# Substitutions in a minibinder against a winged helix protein

The target was a winged helix DNA-binding domain-containing protein from Amycolatopsis arida.

Target sequence: MSPMCDGRGERDRLLLHRTRLLVAVALFGMRWCRWSQIRAVVGEPAAIRTHLARLWLAGYVRVRRVDRVWWVRLTPVGFVRASAHLHWWHGVVVRTAEVLAALPPGVDEIGGDT

Starting binder sequence: PEREQEEPNVYAAEVGPWTAALWPGPTDPADIDEDDPYAGKWRVLLLKNNPPELRIGPLLPFDTRAEADAFFDSL

All structures and binding changes described here came from a model's predictions for each variant, and none was measured.

## Design 1: alanine 12 to valine and arginine 43 to histidine

With alanine 12 changed to valine and arginine 43 to histidine, predicted affinity was much higher than for the starting binder. On the second strand, Val12 rested against the target's Trp70, which alanine had only grazed. On the fourth, His43 lay against the target's Thr50 and hydrogen-bonded to it, where arginine had made little contact. Removing a positive charge opposite this arginine-rich surface may also have helped. Neither substitution could be credited alone, and the pair became the reference.

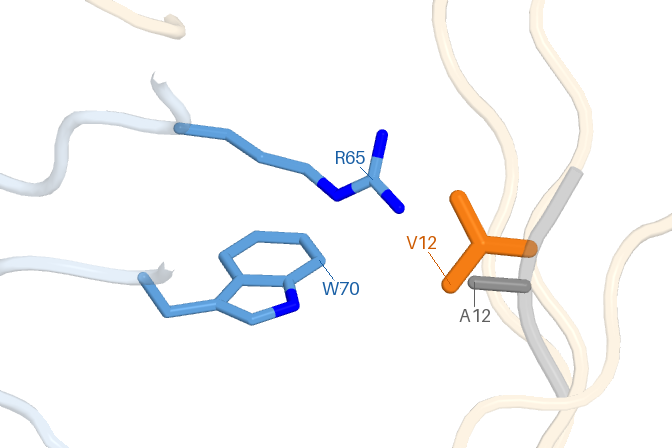
Alanine 12 to valine near the target's Arg65 and Trp70, with the old side chain gray, the new one orange and target residues blue. These views use one predicted model apiece and draw its polar contacts as dashes; the text counts only contacts that most of the models share.

## Design 2: tryptophan 23 to methionine

Changing tryptophan 23 to methionine was predicted to diminish binding. The indole, on the third strand, had covered the target's Arg49 and Ala53 while hydrogen-bonding to Thr50. Methionine kept only the Arg49 contact, probably because a slim chain without a ring NH could not do both jobs. The reference kept Trp23.

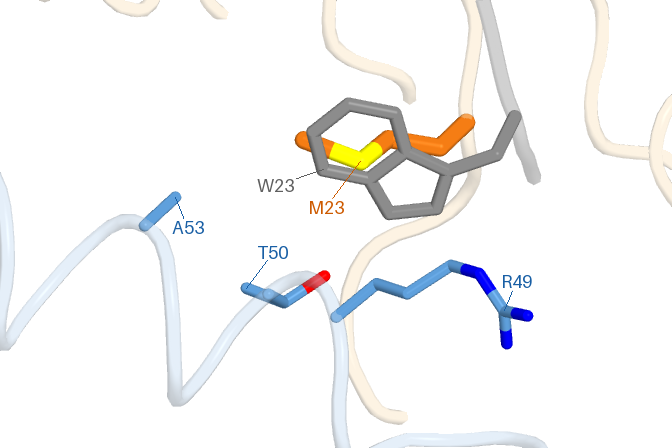
Tryptophan 23 to methionine, with the target's Arg49, Thr50 and Ala53.

## Design 3: alanine 21 to valine and serine 74 to alanine

The design combining alanine 21 to valine with serine 74 to alanine was expected to be a stronger binder. Val21, on the third strand, reached the target's Trp70 as alanine had not, while the binder's Val12 drew away from that ring. Position 74, in the binder's helix, had no lasting target contact either way. The new hydrophobic contact was a plausible cause, though never isolated, and both substitutions entered the reference.

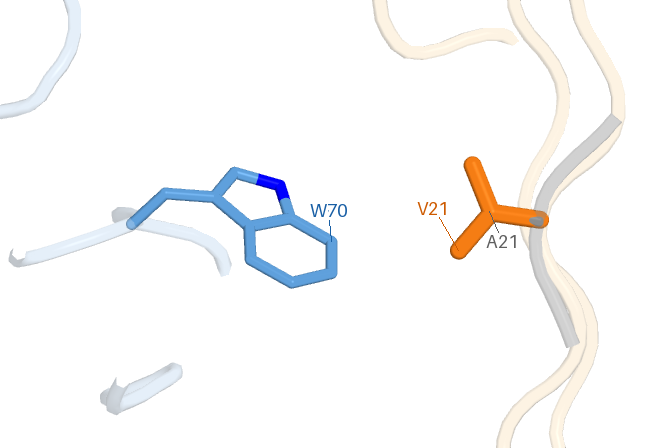
Alanine 21 to valine beside the target's Trp70.

## Design 4: glutamate 14 to serine and alanine 30 to serine

Glutamate 14 to serine, together with alanine 30 to serine, made the binder far less likely to bind, by the model, which could no longer place it reliably. Glu14, on the second strand, had formed a salt bridge with the target's Arg65, whereas Ala30, in a loop, had only brushed the target's His17. I suspected the lost charge, but the two effects could not be separated. Neither serine was kept.

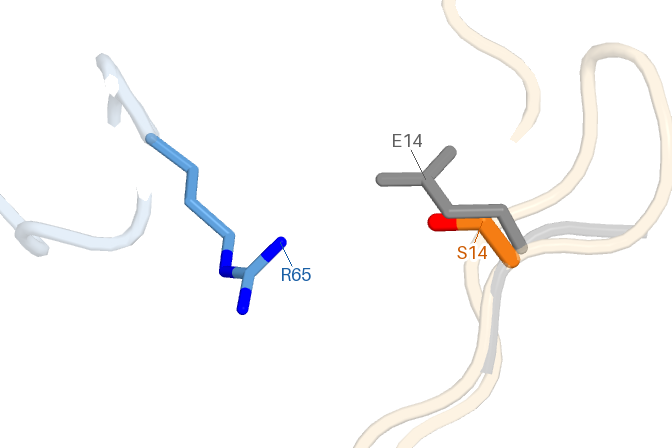
Glutamate 14 to serine, superposed on the earlier pose, with the target's Arg65.

## Design 5: proline 52 to glutamate

Predicted affinity decreased sharply when proline 52 became glutamate. The loop proline had leaned on the target's Arg64, and glutamate made a backbone hydrogen bond there but no salt bridge. The binder's neighboring Glu53 also lost its close fit against the target's Trp32 and Arg64. Proline's rigidity may have shaped the entry to the fifth strand, and it stayed in the reference.

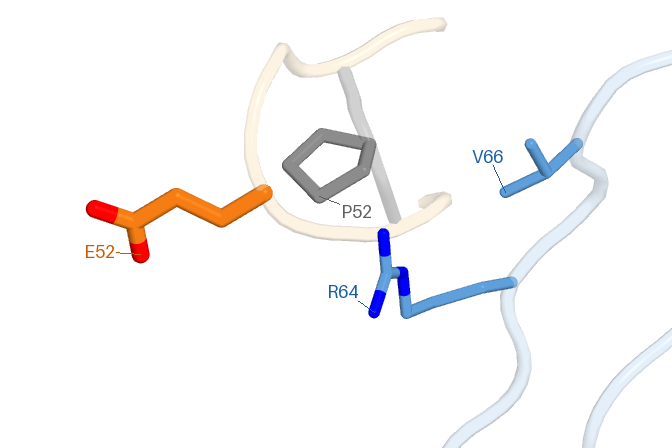
Proline 52 to glutamate, with the target's Arg64 and Val66.

## Design 6: leucine 54 to glutamine and leucine 59 to phenylalanine

Replacing leucine 54 with glutamine and leucine 59 with phenylalanine, both on the fifth strand, gave a lower predicted affinity. Leu54 had nestled against the target's Trp56 and Trp70, its backbone paired with Val63. Glutamine gave these up for the target's Arg64 and Arg65, while position 59 traded the target's Leu57 for Ala53. A polar amide probably suited the tryptophans poorly, although phenylalanine could have shared the blame. Both were discarded.

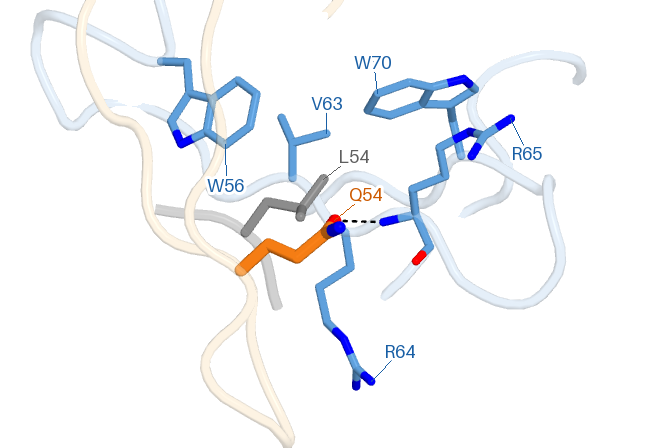
Leucine 54 to glutamine, with the target's Trp56, Val63, Arg64, Arg65 and Trp70.

## Design 7: glutamate 6 to glutamine and leucine 54 to arginine

Glutamate 6 to glutamine plus leucine 54 to arginine yielded what was expected to be a weaker binder. Glu6, on the first strand, had formed a salt bridge with the target's Arg65 and both touched and hydrogen-bonded to Trp70. Glutamine only skimmed them. The binder's Arg54 held no lasting contact, forfeiting the tryptophans and the backbone pairing. Both substitutions made the binder more positive, likely a liability here, and the reference was unchanged.

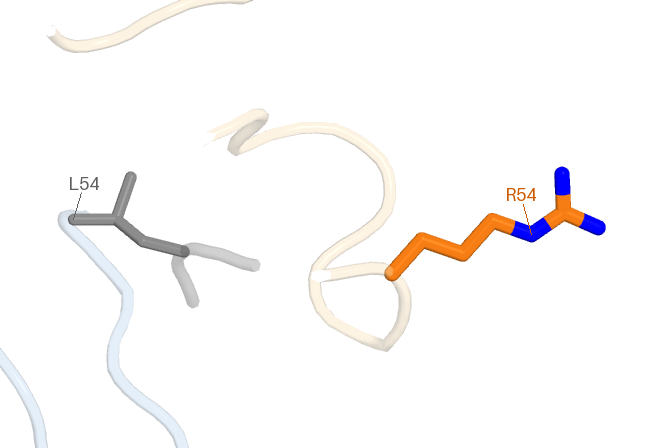
Leucine 54 to arginine, with the old binder superposed on the new pose and no target residue near enough to draw.

## Design 8: glutamate 6 to tyrosine

On its own, glutamate 6 to tyrosine was predicted to diminish binding greatly. Tyrosine still lay against the target's Trp70, but the hydrogen bond to it and the salt bridge to Arg65 were gone. Since the design carrying glutamine here had suffered less, the ring's bulk may have added to the cost of losing the charge. Glu6 remained.

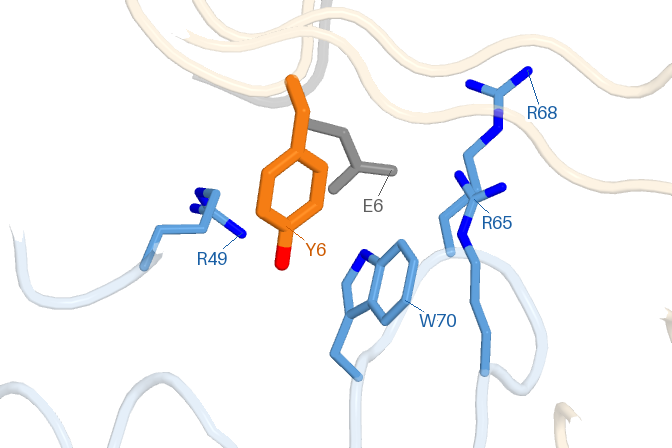
Glutamate 6 to tyrosine, with the target's Arg49, Arg65, Arg68 and Trp70.

## Design 9: leucine 47 to alanine

Trimming leucine 47 to alanine was predicted to boost binding. This fourth-strand residue had touched the target's Trp56 and Trp70, and alanine retained only Trp56, while the binder's Glu53 settled against the target's Arg62. Leucine may have crowded the site, so that a smaller side chain let the surfaces seat better. This design became the reference.

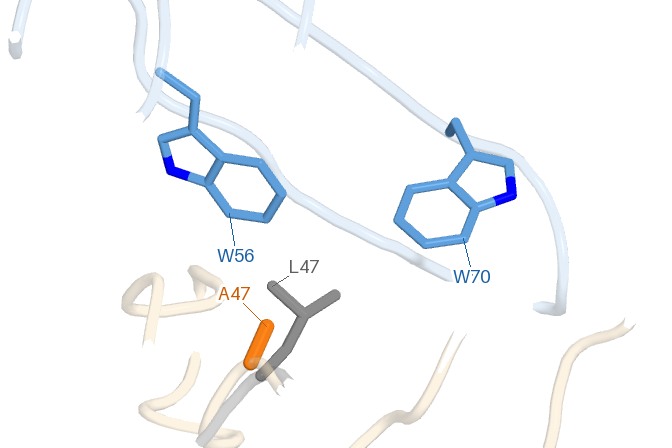
Leucine 47 to alanine, with the target's Trp56 and Trp70.

## Design 10: glutamate 14 to histidine and glutamate 53 to glutamine

Once glutamate 14 was changed to histidine and glutamate 53 to glutamine, the model judged binding far less likely and found no dependable docked arrangement. Glu14 had paired with the target's Arg65, and Glu53 had formed a salt bridge with Arg62 while lying along Trp32 and Arg64. Neither replacement supplied a negative charge, which probably mattered, though their shares were unknown. Both glutamates were retained.

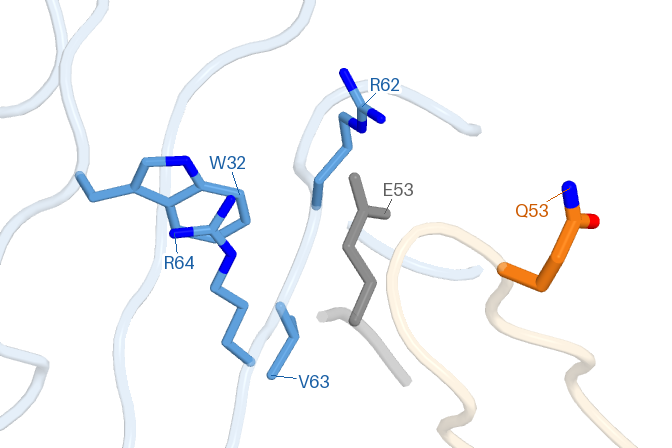
Glutamate 53 to glutamine, superposed on the earlier pose, with the target's Trp32, Arg62, Val63 and Arg64.

## Design 11: glutamate 14 to aspartate and aspartate 33 to glycine

Predicted affinity was essentially unchanged by glutamate 14 to aspartate with aspartate 33 to glycine. The shorter Asp14 scarcely reached the target's Arg65, and Gly33 gave up the loop's Asp33 salt bridges to the target's Arg20 and Arg54. New contacts from the binder's Ile32 to the target's Thr50 and His51 may have compensated. Keeping a negative charge at 14 perhaps counted for more than the exact pairing. The reference stood.

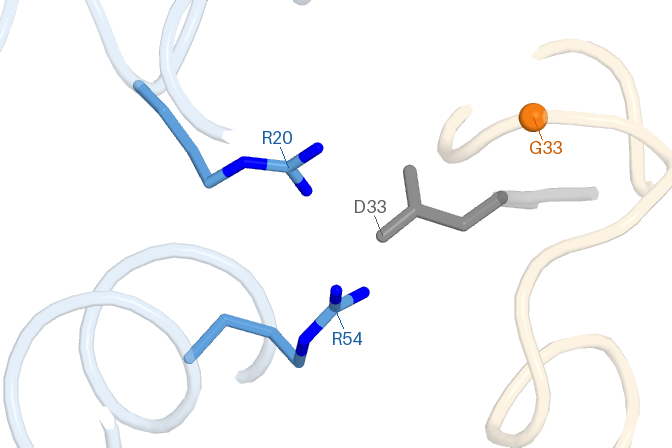
Aspartate 33 to glycine, with the target's Arg20 and Arg54.

## Design 12: glutamate 4 to tyrosine and glutamate 7 to tyrosine

Converting glutamate 4 and glutamate 7 to tyrosine produced a much lower predicted affinity. On the first strand, Glu4 had formed salt bridges with the target's Arg65 and Arg68, and Glu7 with Arg39 and Arg49. Neither tyrosine found a stable partner and the binder shifted position, suggesting that these charges together had helped orient it. The tyrosines were dropped.

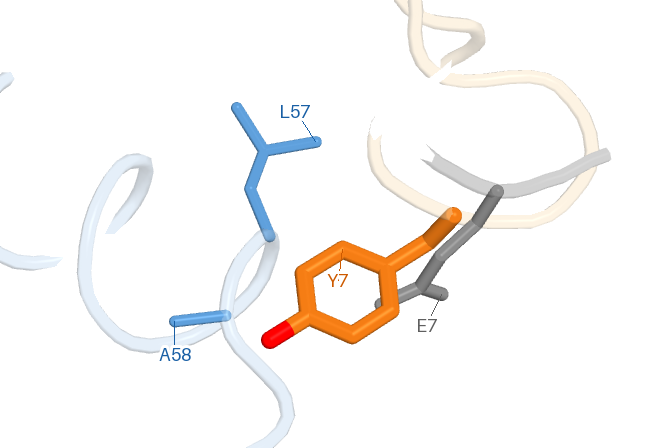
Glutamate 7 to tyrosine, with the old binder superposed on the new pose and the target's Leu57 and Ala58 drawn.

## Design 13: valine 12 to isoleucine and isoleucine 56 to phenylalanine

Valine 12 to isoleucine and isoleucine 56 to phenylalanine left predicted affinity about level. Ile12 pressed against the target's Arg65 and Trp70, which valine had only grazed, and Phe56, on the fifth strand, added the target's Ala53 to its contacts with Trp56 and Leu57. However, the binder's Glu6 lost its salt bridge and its Leu59 left the target's Leu57. Gains and losses seemed to cancel, and neither substitution was adopted.

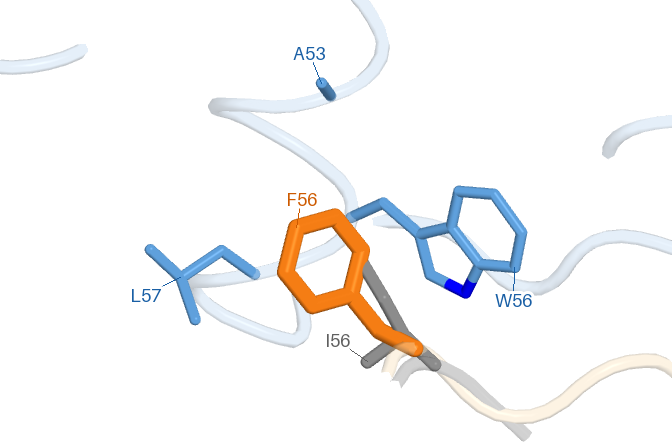
Isoleucine 56 to phenylalanine, with the target's Ala53, Trp56 and Leu57.

## Design 14: aspartate 36 to serine and leucine 59 to arginine

A far weaker binder was expected from aspartate 36 to serine with leucine 59 to arginine, and the modelled complex became too uncertain to interpret. The loop residue Asp36 had paired with the target's Arg54, and Leu59 had rested on the target's Leu57. Removing an acid or putting a cation beside a hydrophobic patch could each have been responsible. The reference was left alone.

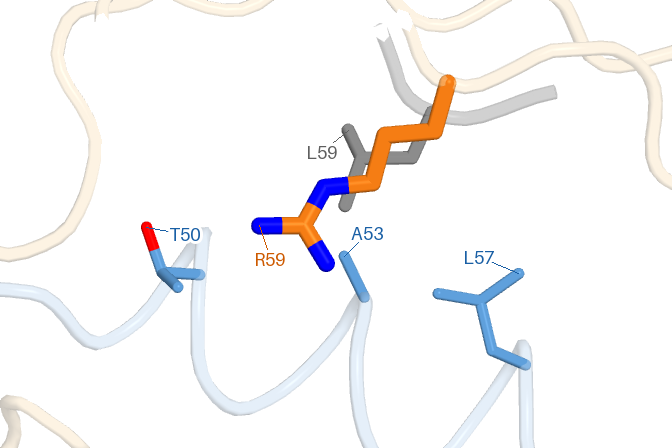
Leucine 59 to arginine, superposed on the earlier pose, with the target's Thr50, Ala53 and Leu57.

## Design 15: leucine 45 to lysine

With leucine 45 changed to lysine, predicted affinity decreased. Lysine still touched the target's Trp56 from the fourth strand, but the binder's nearby His43 lost its hydrogen bond to the target's Thr50. The charged tip probably fitted this largely nonpolar spot poorly, and Leu45 was kept.

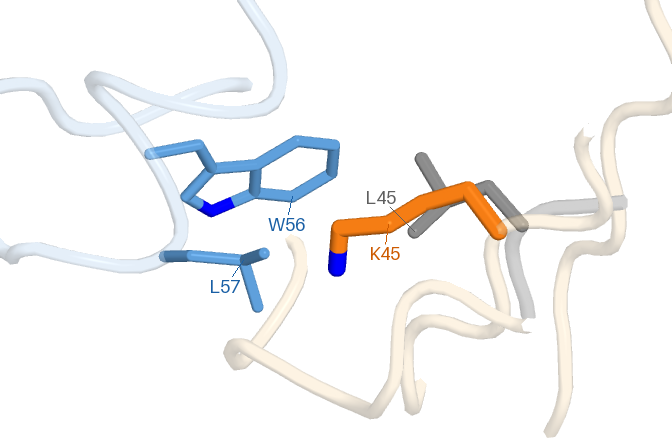
Leucine 45 to lysine, with the target's Trp56 and Leu57.

## Design 16: histidine 43 to arginine and alanine 47 to leucine

Histidine 43 to arginine and alanine 47 to leucine, both returns to starting residues, were predicted to diminish binding markedly. Arg43 lost histidine's hydrogen bond and snug fit with the target's Thr50. Leu47 regained the target's Trp70, but the binder's Glu53 no longer lay closely against the target's Arg62, mirroring design 9. That design had already counted against leucine, while arginine's share remained an inference. Neither reversal was kept.

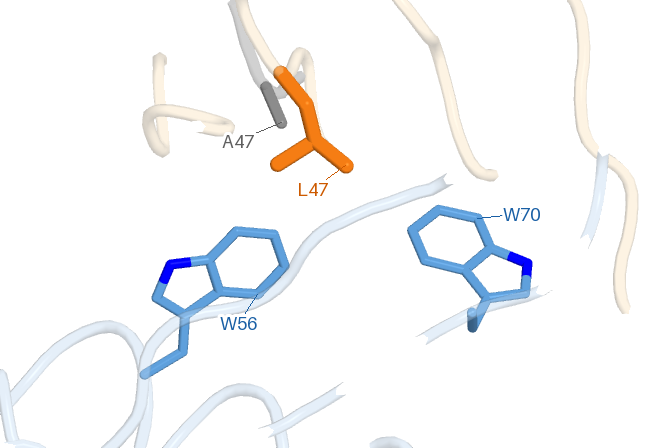
Alanine 47 to leucine, with the target's Trp56 and Trp70.

## The resulting binder and the target's preferences

Design 9 was the best overall, carrying Val12, Val21, His43, Ala47 and Ala74. It had a confidently modelled interface and a much higher predicted affinity than the starting binder.

Final binder sequence: PEREQEEPNVYVAEVGPWTAVLWPGPTDPADIDEDDPYAGKWHVLLAKNNPPELRIGPLLPFDTRAEADAFFDAL

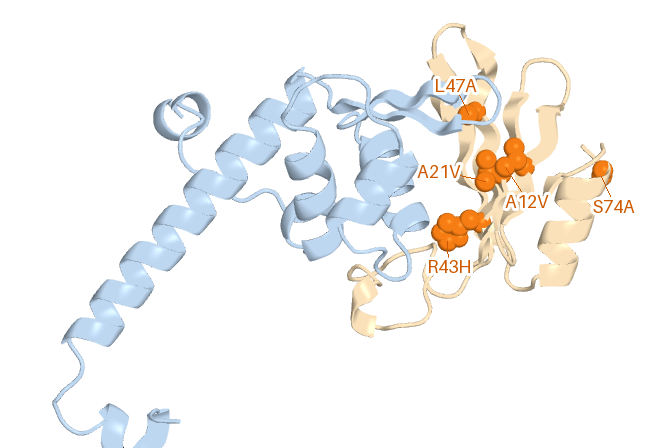
The final complex, with the target pale blue, the binder pale orange and side chains that differ from the start as orange spheres.

The predictions favored an acidic binder around a well-fitted nonpolar center. Its Glu4, Glu6, Glu7, Glu14, Asp36 and Glu53 met the target's arginines, although only Glu6 was tested alone, and Asp33 seemed dispensable in one pairing. Against the target's Trp56, Leu57 and Trp70, the model preferred hydrophobic binder residues at 21, 45, 54, 56 and 59, with a small one at 47. Near the target's Thr50 it favored Trp23 and probably His43, rings able to make both close contact and a hydrogen bond, and in the loop before the fifth strand it favored Pro52.

The predictions argued against adding positive charge, swapping the first strand's glutamates for aromatics, and placing polar side chains against the target's tryptophans. Extra bulk brought no dependable predicted gain, even where it added contacts.